# Nanobody design against a bacterial DUF3224 domain-containing protein

Target, a DUF3224 domain-containing protein from bacteria: MGKSEATGTFEVRLTPAESGDGPIGTLSIDKTFQGDLQGTSVGQMLAFRTPVEGSAGYVAMERVTGTLAGRHGSFTLQHNGLMDRGAPSLAVVVVPDSGTDGLSGLTGTMEIIVSPGRHDYCFHYGLPA

Starting nanobody (VHH), numbered sequentially along the chain: QVQLQESGGGSVQAGGSLTLSCAASGYDSSFFAMGWFRQAPGKENEGVAAISPEGDRTTYADSVKGRFTISRDNAKDTVYLRMNSLKPEDTAIYYCASGLFYTRSSAAYFYWGQGTQVTVSS

Computed backbone of the complex, before any changes:
């Protein structure tokens, strides 16, 4: 068993659902991961905007299928994100026991760093030996 | 393919005006907040202005209040930054961005343009 760090970039597409006029937005998530984690994900997001600039929140689940450390499989990431008047806080964690095949037993947390033209991730993970 | 394409950049003398445009394609931009960001050499990225999806709420950096105006035309999937009374300190690469929440924090934005240069000479 080892704890490791995987880095890279991703592309994301968020597509609003054709939901009603309710205050909570529903969006689908599609990502492509490049770098140390290579694969794609599909998922769903619930988001809530407030009238206060920079205050909002979201939760999401996304199922990743891909290759990490030479092992192929799938796993699920859970997001809990808040912005408090522009100050972000974000937790992205592997759902326990969501890993399959070569990624069975995967644990970890992911940092997401957004900058102009780039979406970087840093994935702190553990895999059984 | 999601694209944000900035235009309208260039060189102008101090006190002059420019209007930047950002055309969105490959998605329905009217659901998303839009923002303008800038980066001068050796400086950190700065959120200049942001506008809500509906266009009814805006925010500005203190350094540009009263001089810059953000607006959007959702029928054209386009956001604008009208810049008046330009100063040499406004010289930067300006980026258009799209995200879920209007804010001047870059952390909320997931689609970004390639940038357009604005140069203000004294």
């Amino acid at each position: 068993m080892g704890k490791s760090e995987a880095t890279g970039t991703f592309e994301v597409r968020l597509t609003p659902a054709e939901s009603g006029d309710g205050p909570i937005g529903t969006l689908s998530i599609d990502k492509t991961f490049q770098g140390d984690l290579q694969g794609t994900s599909v998922g769903q997001m619930l988001a809530f905007r407030t009238p206060v600039e920079g205050s909002a929140g979201y939760v999401a689940m996304e199922r990743v299928t891909g290759t990490l450390a030479g092992r192929h499989g799938s796993f699920t990431l859970q997001h809990n994100g808040l912005m408090d008047r522009g100050a972000p806080s974000l937790a992205v964690v592997v759902v326990p026991d969501s890993g399959t095949d070569g990624l069975s037993g995967l644990t970890g947390t992911m940092e997401i760093i957004v900058s102009p033209g780039r979406h970087d991730y840093c994935f702190h993970y553990g895999l059984p030996a | 393919q999601v694209q944000l394409q900035e235009s309208g950049g260039g060189s102008v003398q101090a006190g002059g005006s420019l209007t930047l445009s950002c055309a969105a394609s490959g998605y329905d931009s009217s659901f998303f907040a839009m923002g303008w960001f800038r980066q001068a050499p050796g400086k950190e990225n700065e959120g200049v202005a942001a506008i809500s999806p509906e266009g009814d709420r805006t925010t500005y950096a203190d350094s540009v209040k009263g001089r810059f105006t953000i607006s959007r035309d959702n029928a054209k999937d386009t956001v604008y930054l009208r810049m008046n009374s330009l100063k040499p300190e406004d010289t930067a690469i300006y980026y258009c961005a799209s995200g879920l929440f209007y804010t001047r924090s870059s952390a909320a934005y997931f689609y970004w343009g390639q940038g357009t240069q604005v140069t203000v000479s004294s």

All structures and changes in binding described here were computed, and none was checked by experiment.

1. L100Q, in CDR3, was predicted to weaken binding greatly. In the parent, the binder's Leu100 lay against the target's Leu14 and Met45, and its backbone hydrogen-bonded to the target's Arg49. The glutamine candidate could not be placed reliably on the target, so its contacts were unknown. A polar amide was probably a poor match for this greasy patch. Leucine stayed.

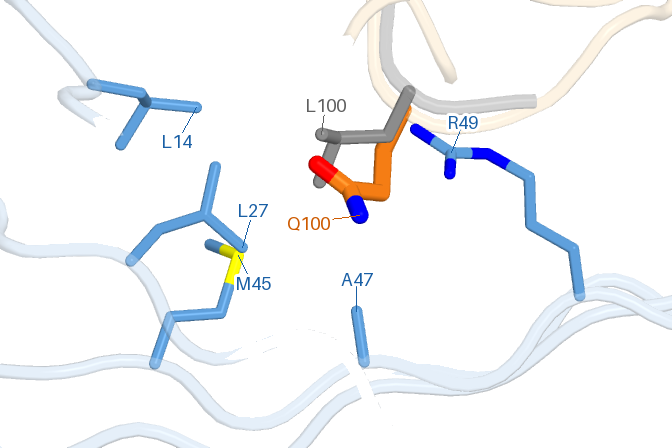
L100Q near the target's Leu14, Leu27, Met45, Ala47 and Arg49, with the old side chain in gray, the new one in orange and target residues in blue. The close-ups each come from a single predicted structure, whose polar contacts are dashed; the text follows the consensus of the predictions, so the two can differ.

2. R104I, also in CDR3, left predicted binding about the same. Arginine and isoleucine both only grazed the target's Glu53, and the binder's Leu100 lost contact with the target's Leu14. Despite their opposite charges, Arg104 and Glu53 apparently gained little from being neighbors. The mutation was not kept.

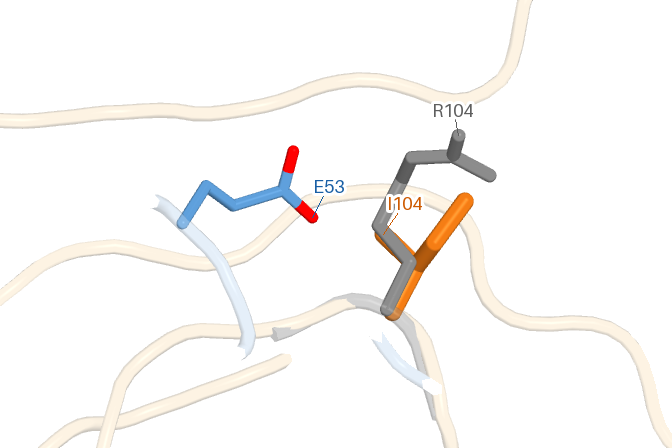
R104I beside the target's Glu53.

3. P53A, in CDR2, made no real difference in the prediction. The binder's Pro53 only brushed the target's Arg49, as did alanine. The rigid proline ring seemed to matter little at this edge of the interface, and the parent was retained.

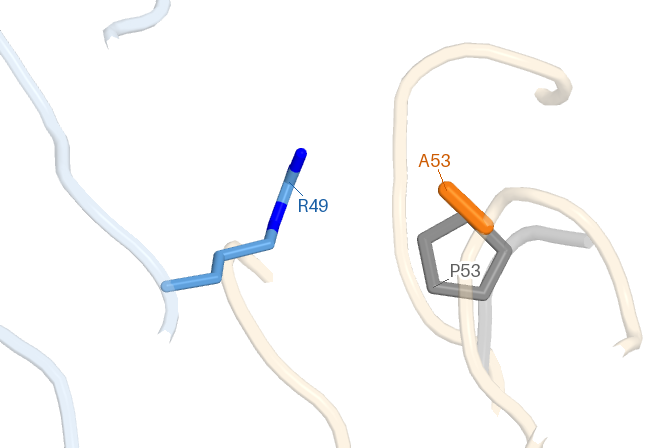
P53A beside the target's Arg49.

4. L100E was less likely to bind, by the model. Glutamate kept the backbone hydrogen bond to the target's Arg49 and added a salt bridge to it, but gave up leucine's contacts with Leu14 and Met45. The binder's Phe101 reached the target's Gly54, while its Phe31 and Arg57 lost the target's Leu27 and Pro51, respectively. The charge pair may explain why glutamate fared less badly than glutamine, but it apparently could not replace the nonpolar packing. The mutation was dropped.

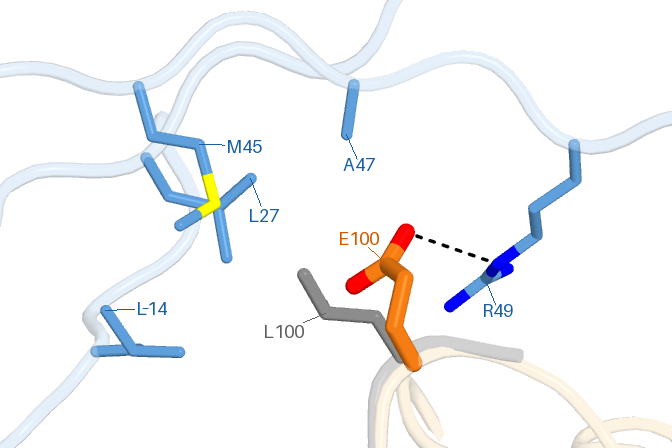
L100E with the target's Leu14, Leu27, Met45, Ala47 and Arg49.

5. F110Q, in CDR3, came out ahead in the prediction. Phenylalanine had rested on the target's Leu14 and made a backbone hydrogen bond to His119. Glutamine lost that bond but lay against both Val12 and Leu14. The binder's Phe31 and Phe101 gained contacts with the target's Arg49 and Tyr58, respectively, while its Phe32 left Leu27 and its Ser105 left Met83. A slimmer, more flexible side chain may have let the loop settle better, though the mixed changes pointed to no single cause. This candidate became the parent.

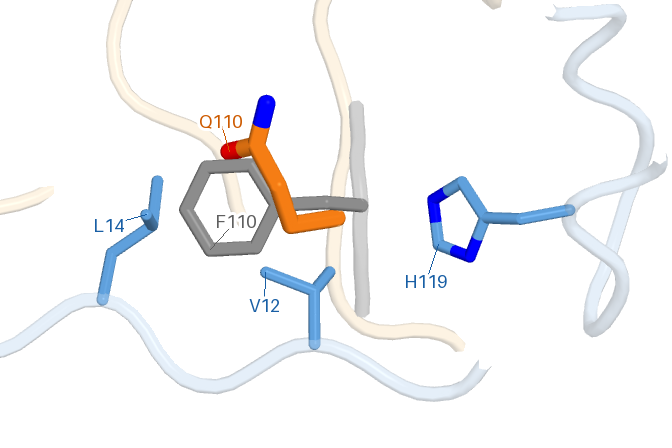
F110Q with the target's Val12, Leu14 and His119.

6. With Y109Q, next door in CDR3, predicted binding was stronger. Tyrosine had made only glancing contact with the target's Val114 and His119, whereas Gln109 hydrogen-bonded to His119 through its backbone. The binder's Leu100 now leaned on the target's Arg49, and Thr103 took over from Thr59 as the hydrogen-bond partner of the target's Glu53. The binder's Ser105 regained the target's Met83 but let go of Gly86. Since the new bond at position 109 used the backbone, the benefit probably came from how the loop sat more than from the amide itself. The mutation was carried forward.

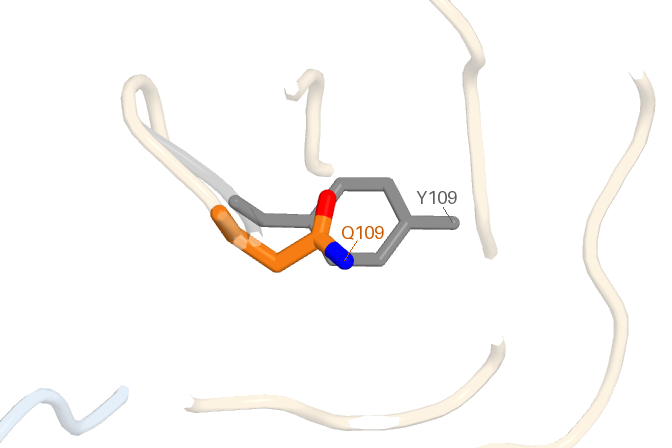
Y109Q on the binder, with no target residue near enough to be drawn.

7. L100Y was predicted to strengthen binding. In the current parent, Leu100 touched the target's Leu27 and Arg49. Tyrosine kept both, along with the backbone hydrogen bond to Arg49, and also reached Ala47. The binder's Phe101 picked up the target's Met45, while its Phe31 no longer lay against Arg49. A broad aromatic ring can cover nonpolar surface and stack against arginine, which may be why it suited this spot. Tyr100 joined Gln109 and Gln110 in the parent.

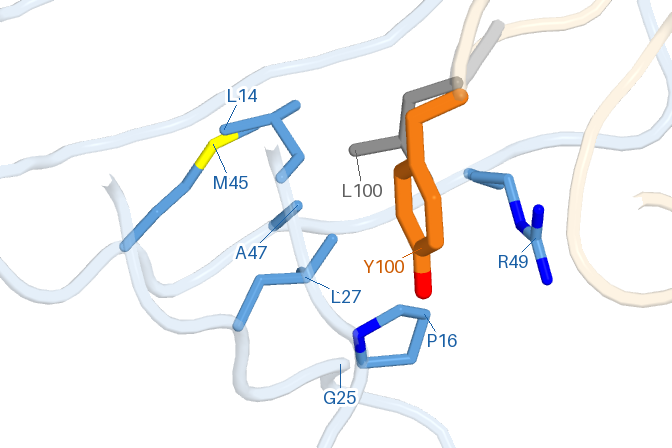
L100Y among the target's Leu14, Leu27, Met45, Ala47 and Arg49.

8. Y100M fell far behind in the prediction. Like tyrosine, methionine touched the target's Leu27, Ala47 and Arg49 and kept the backbone hydrogen bond. The binder's Phe101 lost the target's Met45 and its Tyr102 lost Val52, while its Phe31 returned to Arg49. These small changes did not explain so large a drop, though a flexible chain may have supported the neighboring residues less well than a flat ring. Tyrosine was retained.

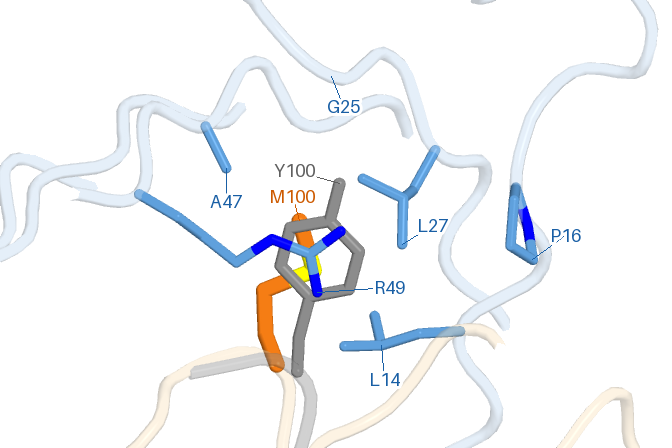
Y100M among the target's Leu14, Leu27, Ala47 and Arg49.

9. For Y100P, predicted binding was much weaker. The backbone hydrogen bond to the target's Arg49 survived, but proline touched Leu14 in place of Leu27, Ala47 and Arg49. Its compact ring probably could not span the surface that tyrosine covered, and it may also have constrained the loop. The candidate was discarded.

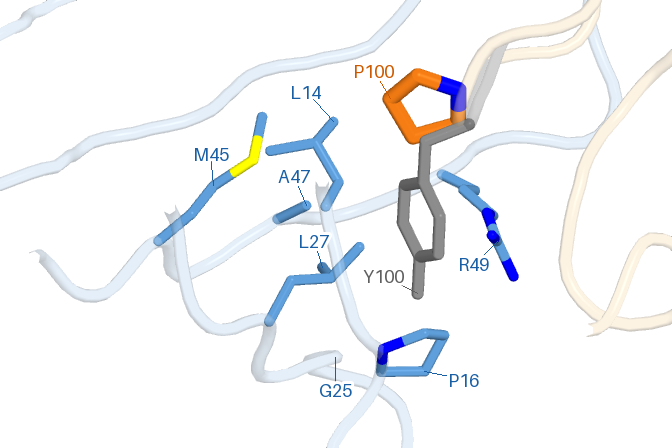
Y100P with the target's Leu14, Leu27, Ala47 and Arg49.

10. T59Q, in CDR2, was expected neither to help nor to hurt. Glutamine sat against the target's Glu53 as threonine had, and the binder's Arg104 moved into contact with the same residue. The longer side chain found no hydrogen bond to the target, and the parent stayed as it was.

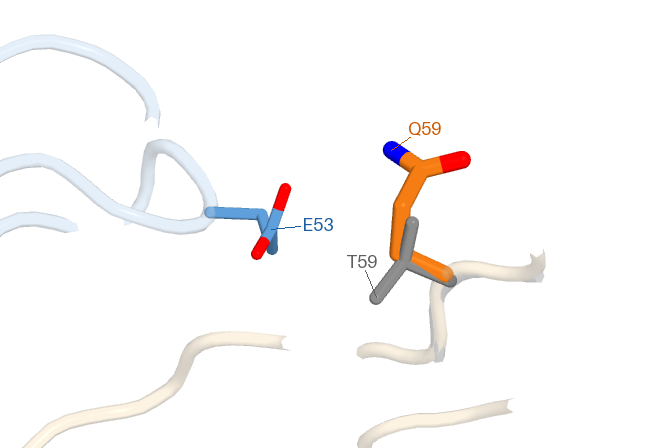
T59Q beside the target's Glu53.

11. Y111G, in CDR3, made the nanobody much less likely to bind, by the model. Tyrosine had lain along the target's Arg13 and hydrogen-bonded to the backbone of Leu14. Glycine, with no side chain, held no stable contact, and the nanobody shifted on the target. The binder's Gly26 lost its backbone hydrogen bond to Arg13, and its Tyr102 came away from the target's Val52. This suggested that Tyr111 helped anchor the whole binding orientation, and it was left in place.

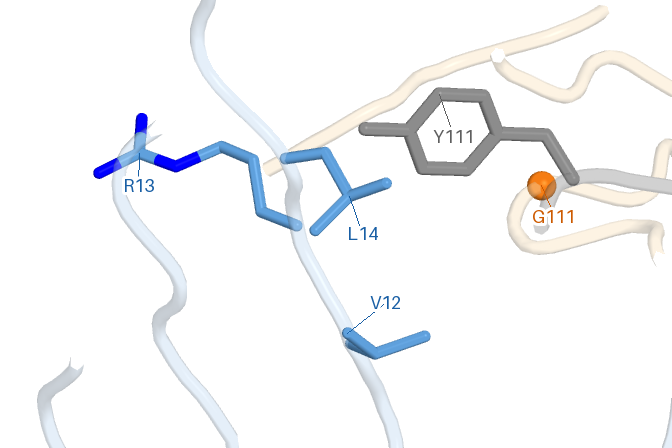
Y111G with the target's Val12, Arg13 and Leu14.

12. T103R, in CDR3, was expected to hurt binding badly. The binder's Thr103 had hydrogen-bonded to the target's Glu53 while resting against Met83. Arginine might in principle have paired with that glutamate, but the model found no dependable arrangement for the complex. The long side chain may simply not have fitted where threonine did. The mutation was rejected.

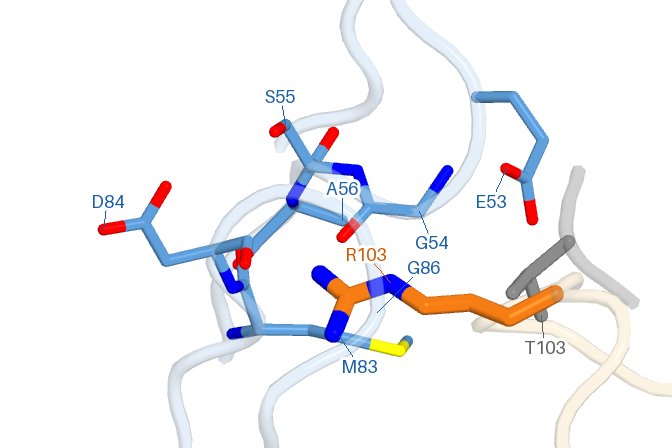
T103R laid onto the parent's pose, near the target's Glu53, Gly54, Met83 and Asp84.

13. T103L also came out far behind in the prediction. Again the nanobody's placement was too uncertain for contacts to be assigned. Leucine could have suited the target's Met83, but it is bulkier than threonine and has no hydroxyl to offer Glu53. Together with the arginine result, this suggested a site for a small hydrogen-bonding residue. Threonine stayed.

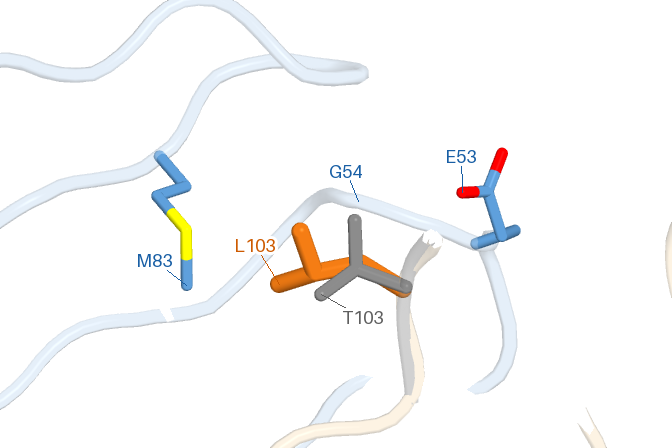
T103L with the target's Glu53, Gly54 and Met83.

14. With F31Y, in CDR1, predicted binding was essentially unchanged. Both rings rested on the target's Pro16, and the backbone hydrogen bond to its Arg49 persisted. The added hydroxyl found no partner on the target, and the mutation was not adopted.

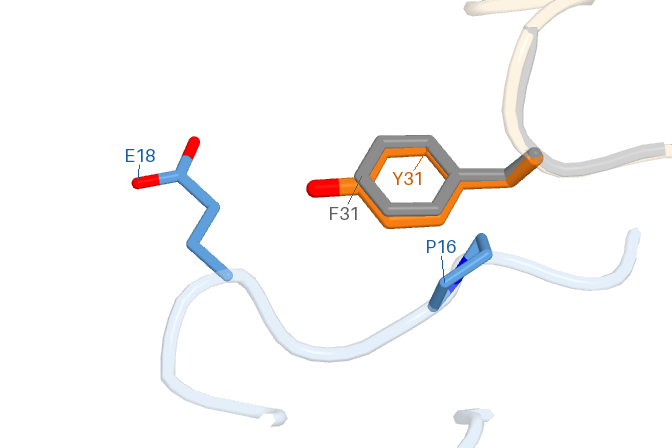
F31Y near the target's Pro16 and Glu18.

15. F31H came out level with the parent in the prediction. Histidine preserved phenylalanine's contact with the target's Pro16 and the backbone hydrogen bond to Arg49. A smaller, more polar ring apparently served equally well, and phenylalanine was retained.

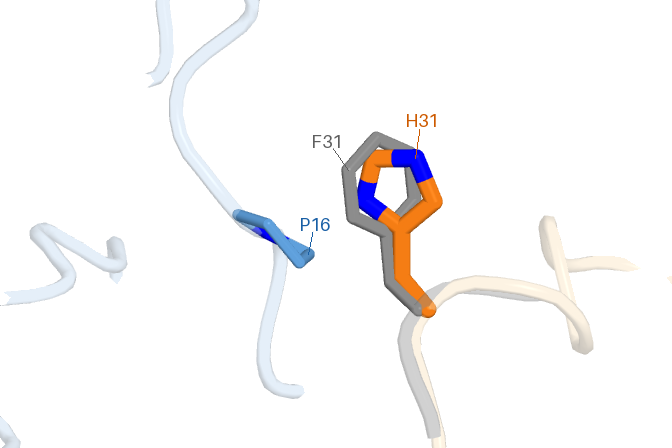
F31H beside the target's Pro16.

The best design was candidate 7, which carried L100Y/Y109Q/F110Q. It was predicted to bind far more strongly than the starting nanobody, and its interface was modelled with confidence.

Final nanobody: QVQLQESGGGSVQAGGSLTLSCAASGYDSSFFAMGWFRQAPGKENEGVAAISPEGDRTTYADSVKGRFTISRDNAKDTVYLRMNSLKPEDTAIYYCASGYFYTRSSAAQQYWGQGTQVTVSS

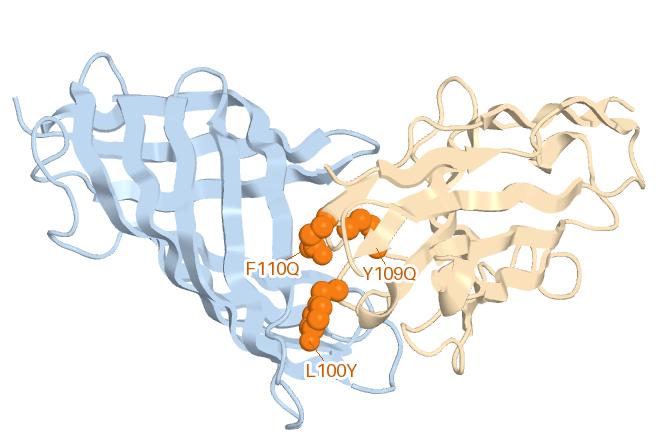
The whole final complex, with the target in pale blue, the binder in pale orange and the side chains that differ from the start as orange spheres.

Against this target, the predictions favored an interface carried mainly by CDR3. The binder's position 100 did best with tyrosine, covering the target's Leu27, Ala47 and Arg49. Position 103 favored the small, hydroxyl-bearing threonine between the target's Glu53 and Met83, and position 111 favored keeping tyrosine against Arg13 and the Leu14 backbone. At 109 and 110, glutamines were preferred to the original aromatics, with the 109 backbone bonding to the target's His119 and the 110 side chain lying on Val12 and Leu14. The binder's Phe101, Tyr102 and Trp112 also made broad contact but were never varied.

The binder's positions 31, 53, 59 and 104 tolerated the substitutions tried without predicted gain, although only aromatic rings were tested at 31. The predictions argued against glutamine, glutamate, methionine or proline at 100, bulky replacements at 103, and removing the side chain at 111.